Engineer: How does a small helical binder grip a surface where aromatic side chains lie among exposed backbone groups and scattered charges? That is the problem posed by this site on a YqcC family protein from Pseudomonadota.

The target sequence is: MRHREEIILQITDAIEGELRRLELWELHTPAPEALLSEQPFCFDTLTFTQWLQWIFLVRVRKTITNGLPLPTRSDIHPLAEHVFADLDFDSAALLKSIKRFDRAISQSPDDTGSP

The starting design, a 70-residue minibinder, is: GKVDIWDLWELFLRLLKEVIRIIKENGEESKGGENGFQVLRRFIKNNPKLRKKYEKVQEKWREFRKEQRQ

Analyst: It has to cover the greasy parts while giving buried polar groups a partner. Here, binder helix 1 lies across target Phe41, Trp51 and Ile76, helix 2 meets Phe43 and His82, and helix 3 follows the loop around Pro40. All structures and binding effects are computed, with a model scoring the interface in place of measurement. Each trial is compared with the parent sequence, the best design so far.

Engineer: What does Tyr54→Thr do, in binder helix 3?

Analyst: It is expected to hurt. Tyrosine hydrogen-bonds to target Gln39 and rests against Pro40 and Phe43, whereas threonine only grazes Gln39. New polar contacts appear farther along the helix, but apparently cannot make up for the ring's reach.

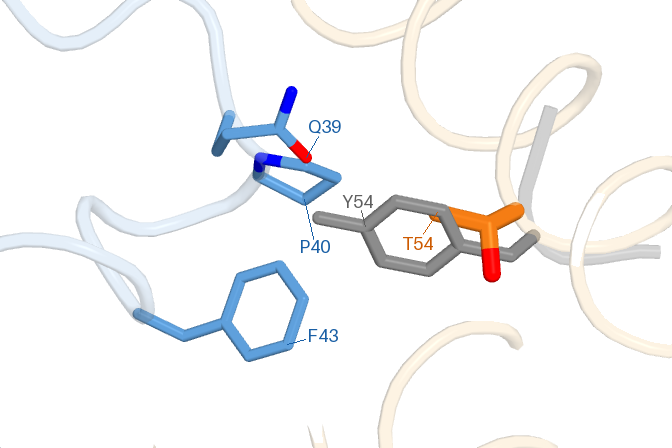
Tyr54→Thr beside target Gln39, Pro40 and Phe43, with the old side chain gray, the new one orange and target residues blue. Here and below, any dashes link polar atoms that lie close in one sampled model; a bond that most other predictions lack is treated as absent in the text.

Engineer: And Phe37→Gln, in helix 2?

Analyst: Predicted affinity increases, and this becomes the parent sequence. Phenylalanine contacts target Phe43, Thr47, Phe48, Trp51 and Leu79. Glutamine keeps Phe43 and Thr47 and hydrogen-bonds to the backbone of Phe43, Leu46 and Phe48. Its amide probably satisfies polar groups that a ring can only cover. Binder Gly36 also gains a backbone hydrogen bond to target His82.

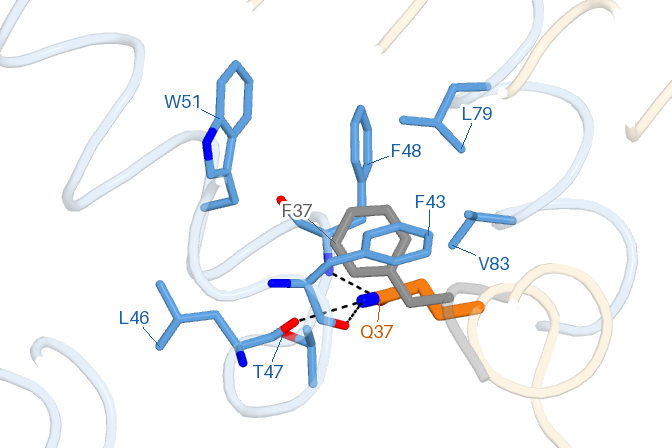
Phe37→Gln among target Phe43, Leu46, Thr47, Phe48, Trp51 and Leu79.

Engineer: How does Phe12→Val fare, in helix 1?

Analyst: It is inferior by the score. The binder's ring spans target Pro40, Phe41 and Phe43, while valine reaches only Phe41, likely leaving that hydrophobic loop poorly covered.

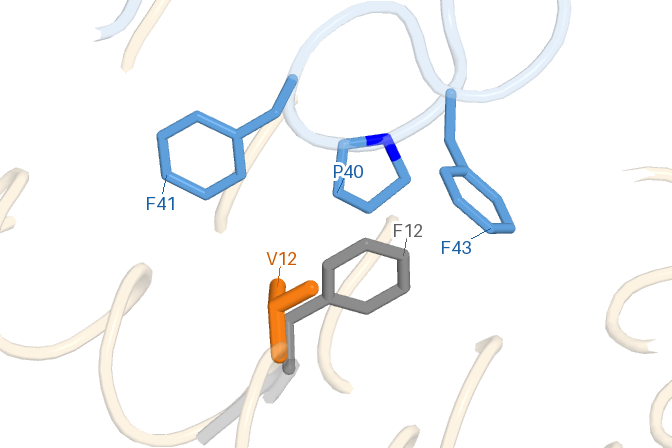
Phe12→Val with target Pro40, Phe41 and Phe43.

Engineer: What about Trp9→Ile/Arg41→Asn, in helices 1 and 2?

Analyst: Predicted affinity decreases sharply. Isoleucine retains target Phe41 but loses tryptophan's contact with Trp51. Asparagine stays against target Phe43 but loses arginine's contact with Asp44. Both side chains are shorter, and either loss of reach could be responsible.

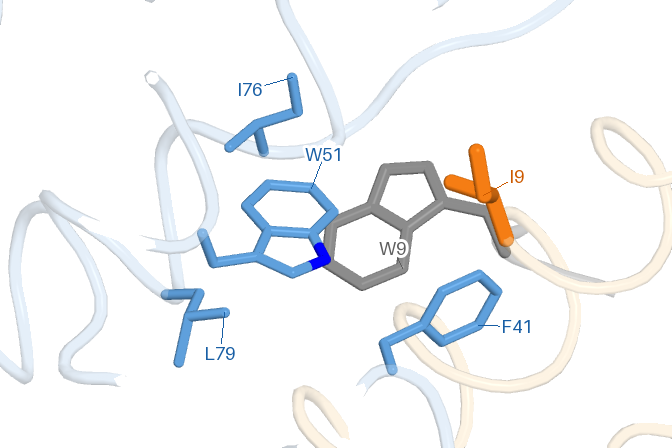
Trp9→Ile near target Phe41, Trp51, Ile76 and Leu79.

Engineer: Does Ile5→Val, early in helix 1, change anything?

Analyst: It is predicted to be harmless, with no gain, so Ile5 stays. Both residues sit against target Phe41 and Arg59, suggesting that isoleucine's extra carbon adds little.

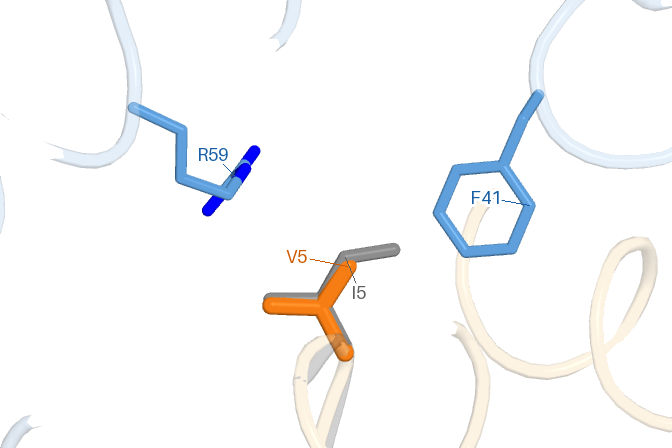
Ile5→Val beside target Phe41 and Arg59.

Engineer: What happens with Ile23→Glu/Gln37→Tyr?

Analyst: The pair is expected to hurt badly. Binder position 23, in helix 1, only brushes target His82 before and after. Tyrosine at 37 lies against target Gln39, Phe43 and Asp44, without glutamine's backbone hydrogen bonds, and binder Gly36 and Leu40 lose hold of His82. That fits a preference for an amide over a ring at 37, although the glutamate may share the blame.

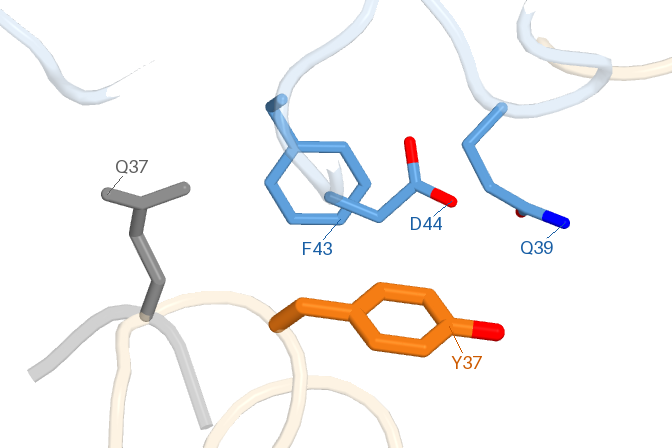
Gln37→Tyr with target Gln39, Phe43 and Asp44, the old binder laid onto the new pose.

Engineer: And Glu10→Gly, in helix 1?

Analyst: Predicted affinity is essentially unchanged, and the parent sequence stays. Glutamate forms a salt bridge with target Arg73, while glycine makes no lasting contact. The bridge may be worth little because water competes for both charges.

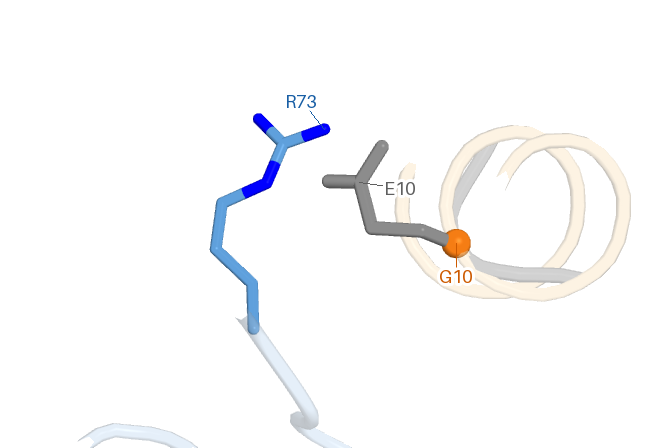
Glu10→Gly opposite target Arg73.

Engineer: How does Phe12→Ile compare?

Analyst: This mutation is predicted to be harmful. Like valine, isoleucine keeps target Phe41 but misses Pro40 and Phe43, and contacts gained by neighboring binder residues do not compensate. Hydrophobicity alone seems insufficient without the ring's breadth.

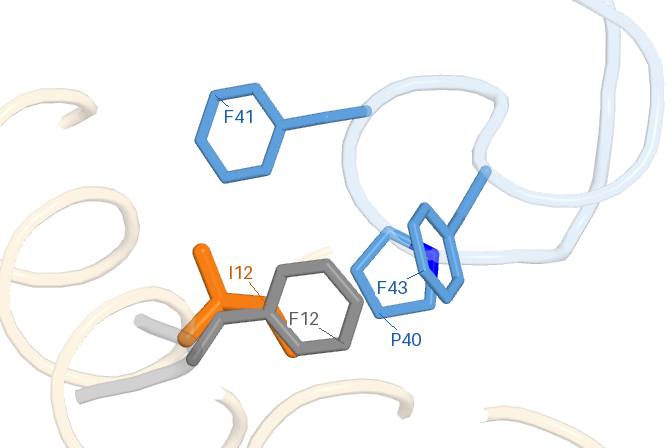
Phe12→Ile with target Pro40, Phe41 and Phe43.

Engineer: What comes of Trp9→Met/Glu10→Asp?

Analyst: The pair is superior by the score, and both mutations enter the parent sequence. Methionine keeps tryptophan's contacts with target Phe41 and Trp51 and adds Phe56. Aspartate preserves the salt bridge to Arg73, though it no longer packs against that residue. A long, flexible side chain may settle among aromatic rings better than rigid tryptophan or short, branched isoleucine, but neither mutation is isolated here.

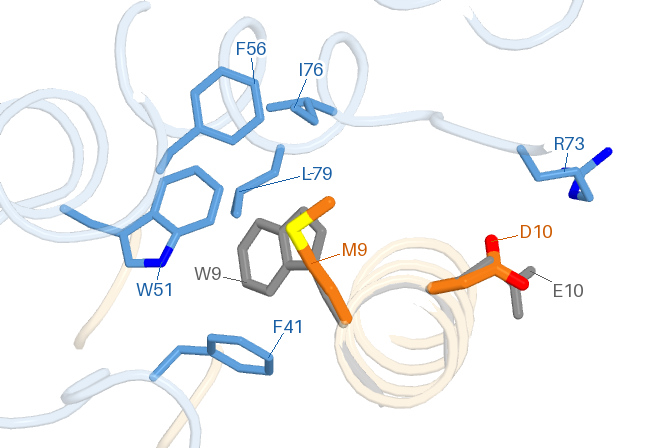
Trp9→Met/Glu10→Asp with target Phe41, Trp51, Phe56 and Arg73.

Engineer: What about Trp6→Ile/Arg65→Gln, in helices 1 and 3?

Analyst: Predicted affinity decreases steeply. Tryptophan lies against target Arg59, Val60 and Pro71 and hydrogen-bonds to Thr63, while isoleucine keeps only Pro71. Arginine hydrogen-bonds to the backbone of target Leu35 and Ser37, and glutamine retains only Ser37. The loss at position 6 looks larger, but this trial cannot separate them.

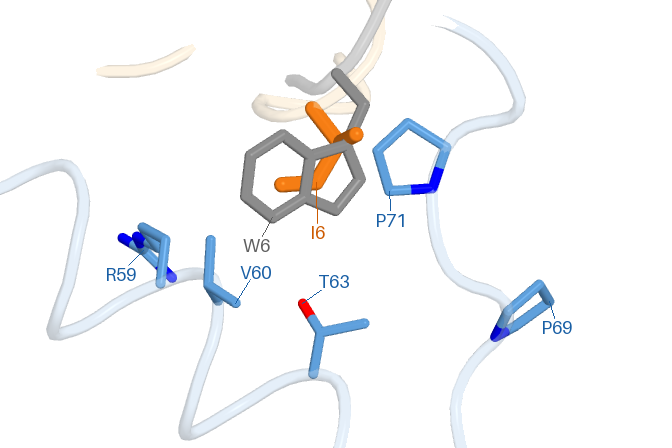
Trp6→Ile near target Arg59, Val60, Thr63, Pro69 and Pro71.

Engineer: What is the effect of Asp10→Tyr?

Analyst: The score hardly moves, so Asp10 remains. Tyrosine trades the salt bridge for packing against target Arg73 and Ser74, and binder Asp7 takes up a bridge to Arg73. Together with the glycine result, this suggests a tolerant position.

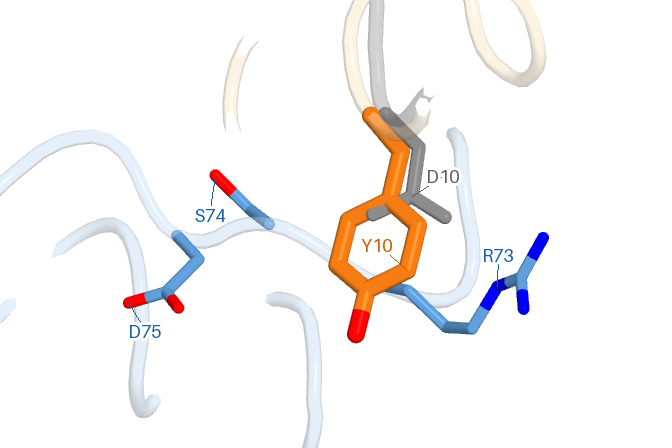
Asp10→Tyr beside target Arg73, Ser74 and Asp75.

Engineer: And Gln58→Glu/Phe64→Trp, both in helix 3?

Analyst: They are predicted to be neutral together and are not carried forward. Position 58 stays against target Pro40, its hydrogen bond moving from the Glu38 backbone to Gln39. Tryptophan leans on target Arg59, which phenylalanine hardly reaches, while binder Met9 loses Phe56. These exchanges may be small or may cancel.

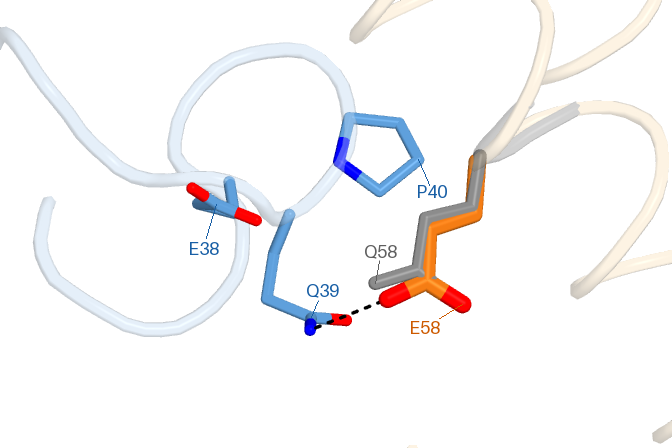
Gln58→Glu with target Glu38, Gln39 and Pro40.

Engineer: How does Leu8→Phe/Phe64→Val do?

Analyst: It is inferior by the score. In helix 1, phenylalanine adds target Pro40 to leucine's contact with Phe41. Valine at 64 gives up only a faint touch on target Arg59, which gains a hydrogen bond from binder Gln68. The contacts do not explain the decline, and either mutation could cause it.

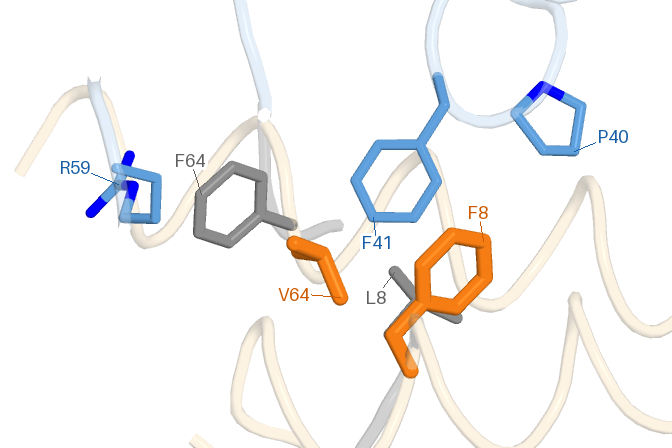
Leu8→Phe/Phe64→Val with target Pro40, Phe41 and Arg59.

Engineer: What does Phe64→Trp do alone?

Analyst: It is expected neither to help nor to hurt, and Phe64 stays. The larger ring again reaches target Arg59, but closer contact with that flexible side chain seems to bring little.

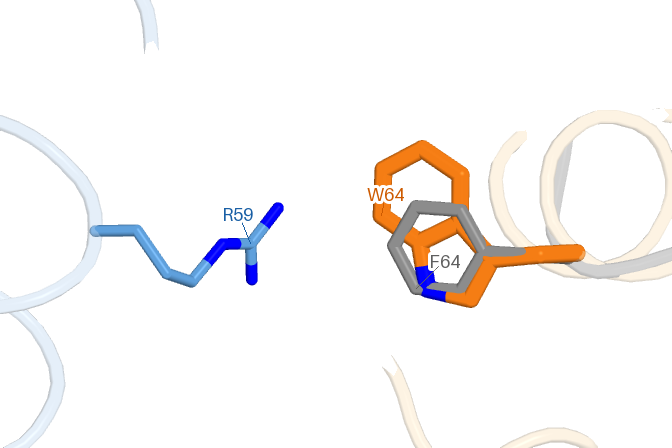
Phe64→Trp next to target Arg59.

Engineer: And Trp6→Thr?

Analyst: This is predicted to be very harmful. Threonine keeps target Pro71 but loses Arg59, Val60 and the hydrogen bond to Thr63. Binder Met9 and Leu13 also lose target Phe56 and Ile76, respectively. This single mutation suggests that tryptophan anchors helix 1, with a broad ring and an NH donor at a reach that neither threonine nor isoleucine can match.

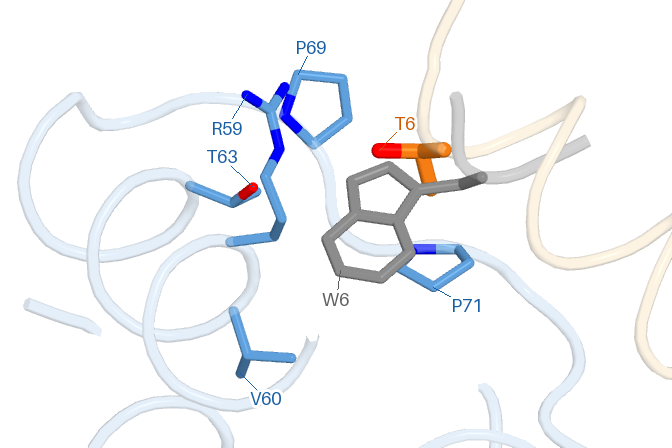
Trp6→Thr near target Arg59, Val60, Thr63, Pro69 and Pro71.

Engineer: What about Gln58→Glu by itself?

Analyst: Predicted affinity holds about level, so Gln58 remains. The hydrogen bond again shifts from the target's Glu38 backbone to Gln39, and contact with Pro40 persists. Binder Arg62 loses its salt bridge to Glu38 at no evident net cost.

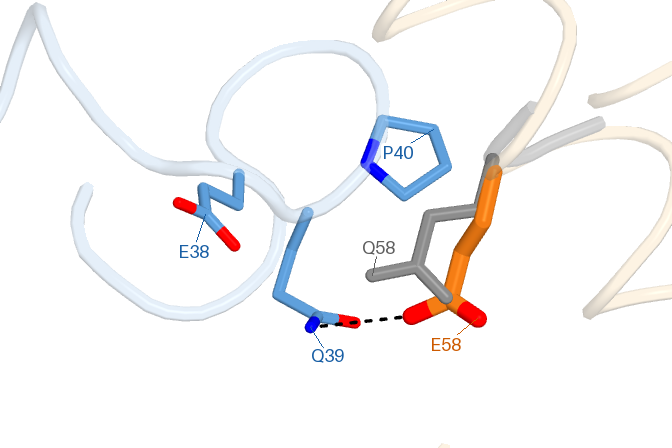
Gln58→Glu beside target Glu38, Gln39 and Pro40.

Engineer: How does Tyr54→Ile/Arg62→Glu fare, in helix 3?

Analyst: The combination is expected to hurt, and the parent sequence stays. Isoleucine keeps target Pro40 but loses both the packing and the hydrogen bond with Gln39. Glutamate at 62 breaks the salt bridge and scarcely meets the like-charged target Glu38. The threonine result makes losing Tyr54 a plausible cause, though the charge reversal may contribute.

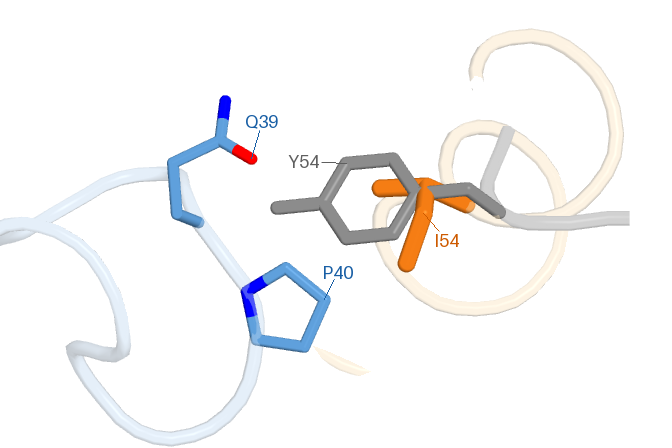
Tyr54→Ile with target Gln39 and Pro40.

Engineer: Which design is best overall?

Analyst: The one carrying Trp9→Met/Glu10→Asp/Phe37→Gln. It is far superior to the start by the score, and its interface is predicted with confidence.

Its sequence is: GKVDIWDLMDLFLRLLKEVIRIIKENGEESKGGENGQQVLRRFIKNNPKLRKKYEKVQEKWREFRKEQRQ

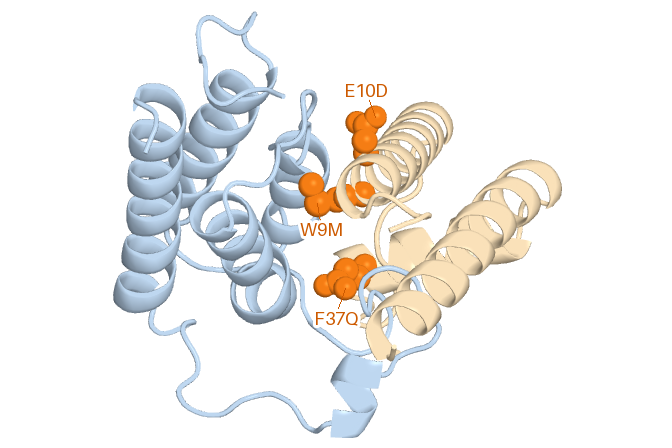
The whole final complex, with the target pale blue, the binder pale orange and side chains that differ from the start as orange spheres.

Engineer: So what does this target want from a binder?

Analyst: The predictions favor large aromatics at three binder positions: Trp6 against target Arg59, Val60, Thr63 and Pro71; Phe12 across Pro40, Phe41 and Phe43; and Tyr54 reaching Gln39 and Pro40. At 37 they favor an amide that pairs with the target backbone at Phe43, Leu46 and Phe48. Flexible methionine appears to suit position 9, among target Phe41, Trp51 and Phe56, though that evidence comes from paired mutations. Binder Leu13, Leu16, Leu40 and Trp61 add modelled packing, but their importance is untested.

The predictions argue against short, branched side chains at 6, 12 and 54, and against an aromatic ring at 37, however hydrophobic its surroundings look. Positions 5, 10 and 58 tolerate the substitutions tried, and 64 accepts a larger ring. Side chains that span the aromatic patches or satisfy backbone groups are expected to matter more than the salt bridges around them.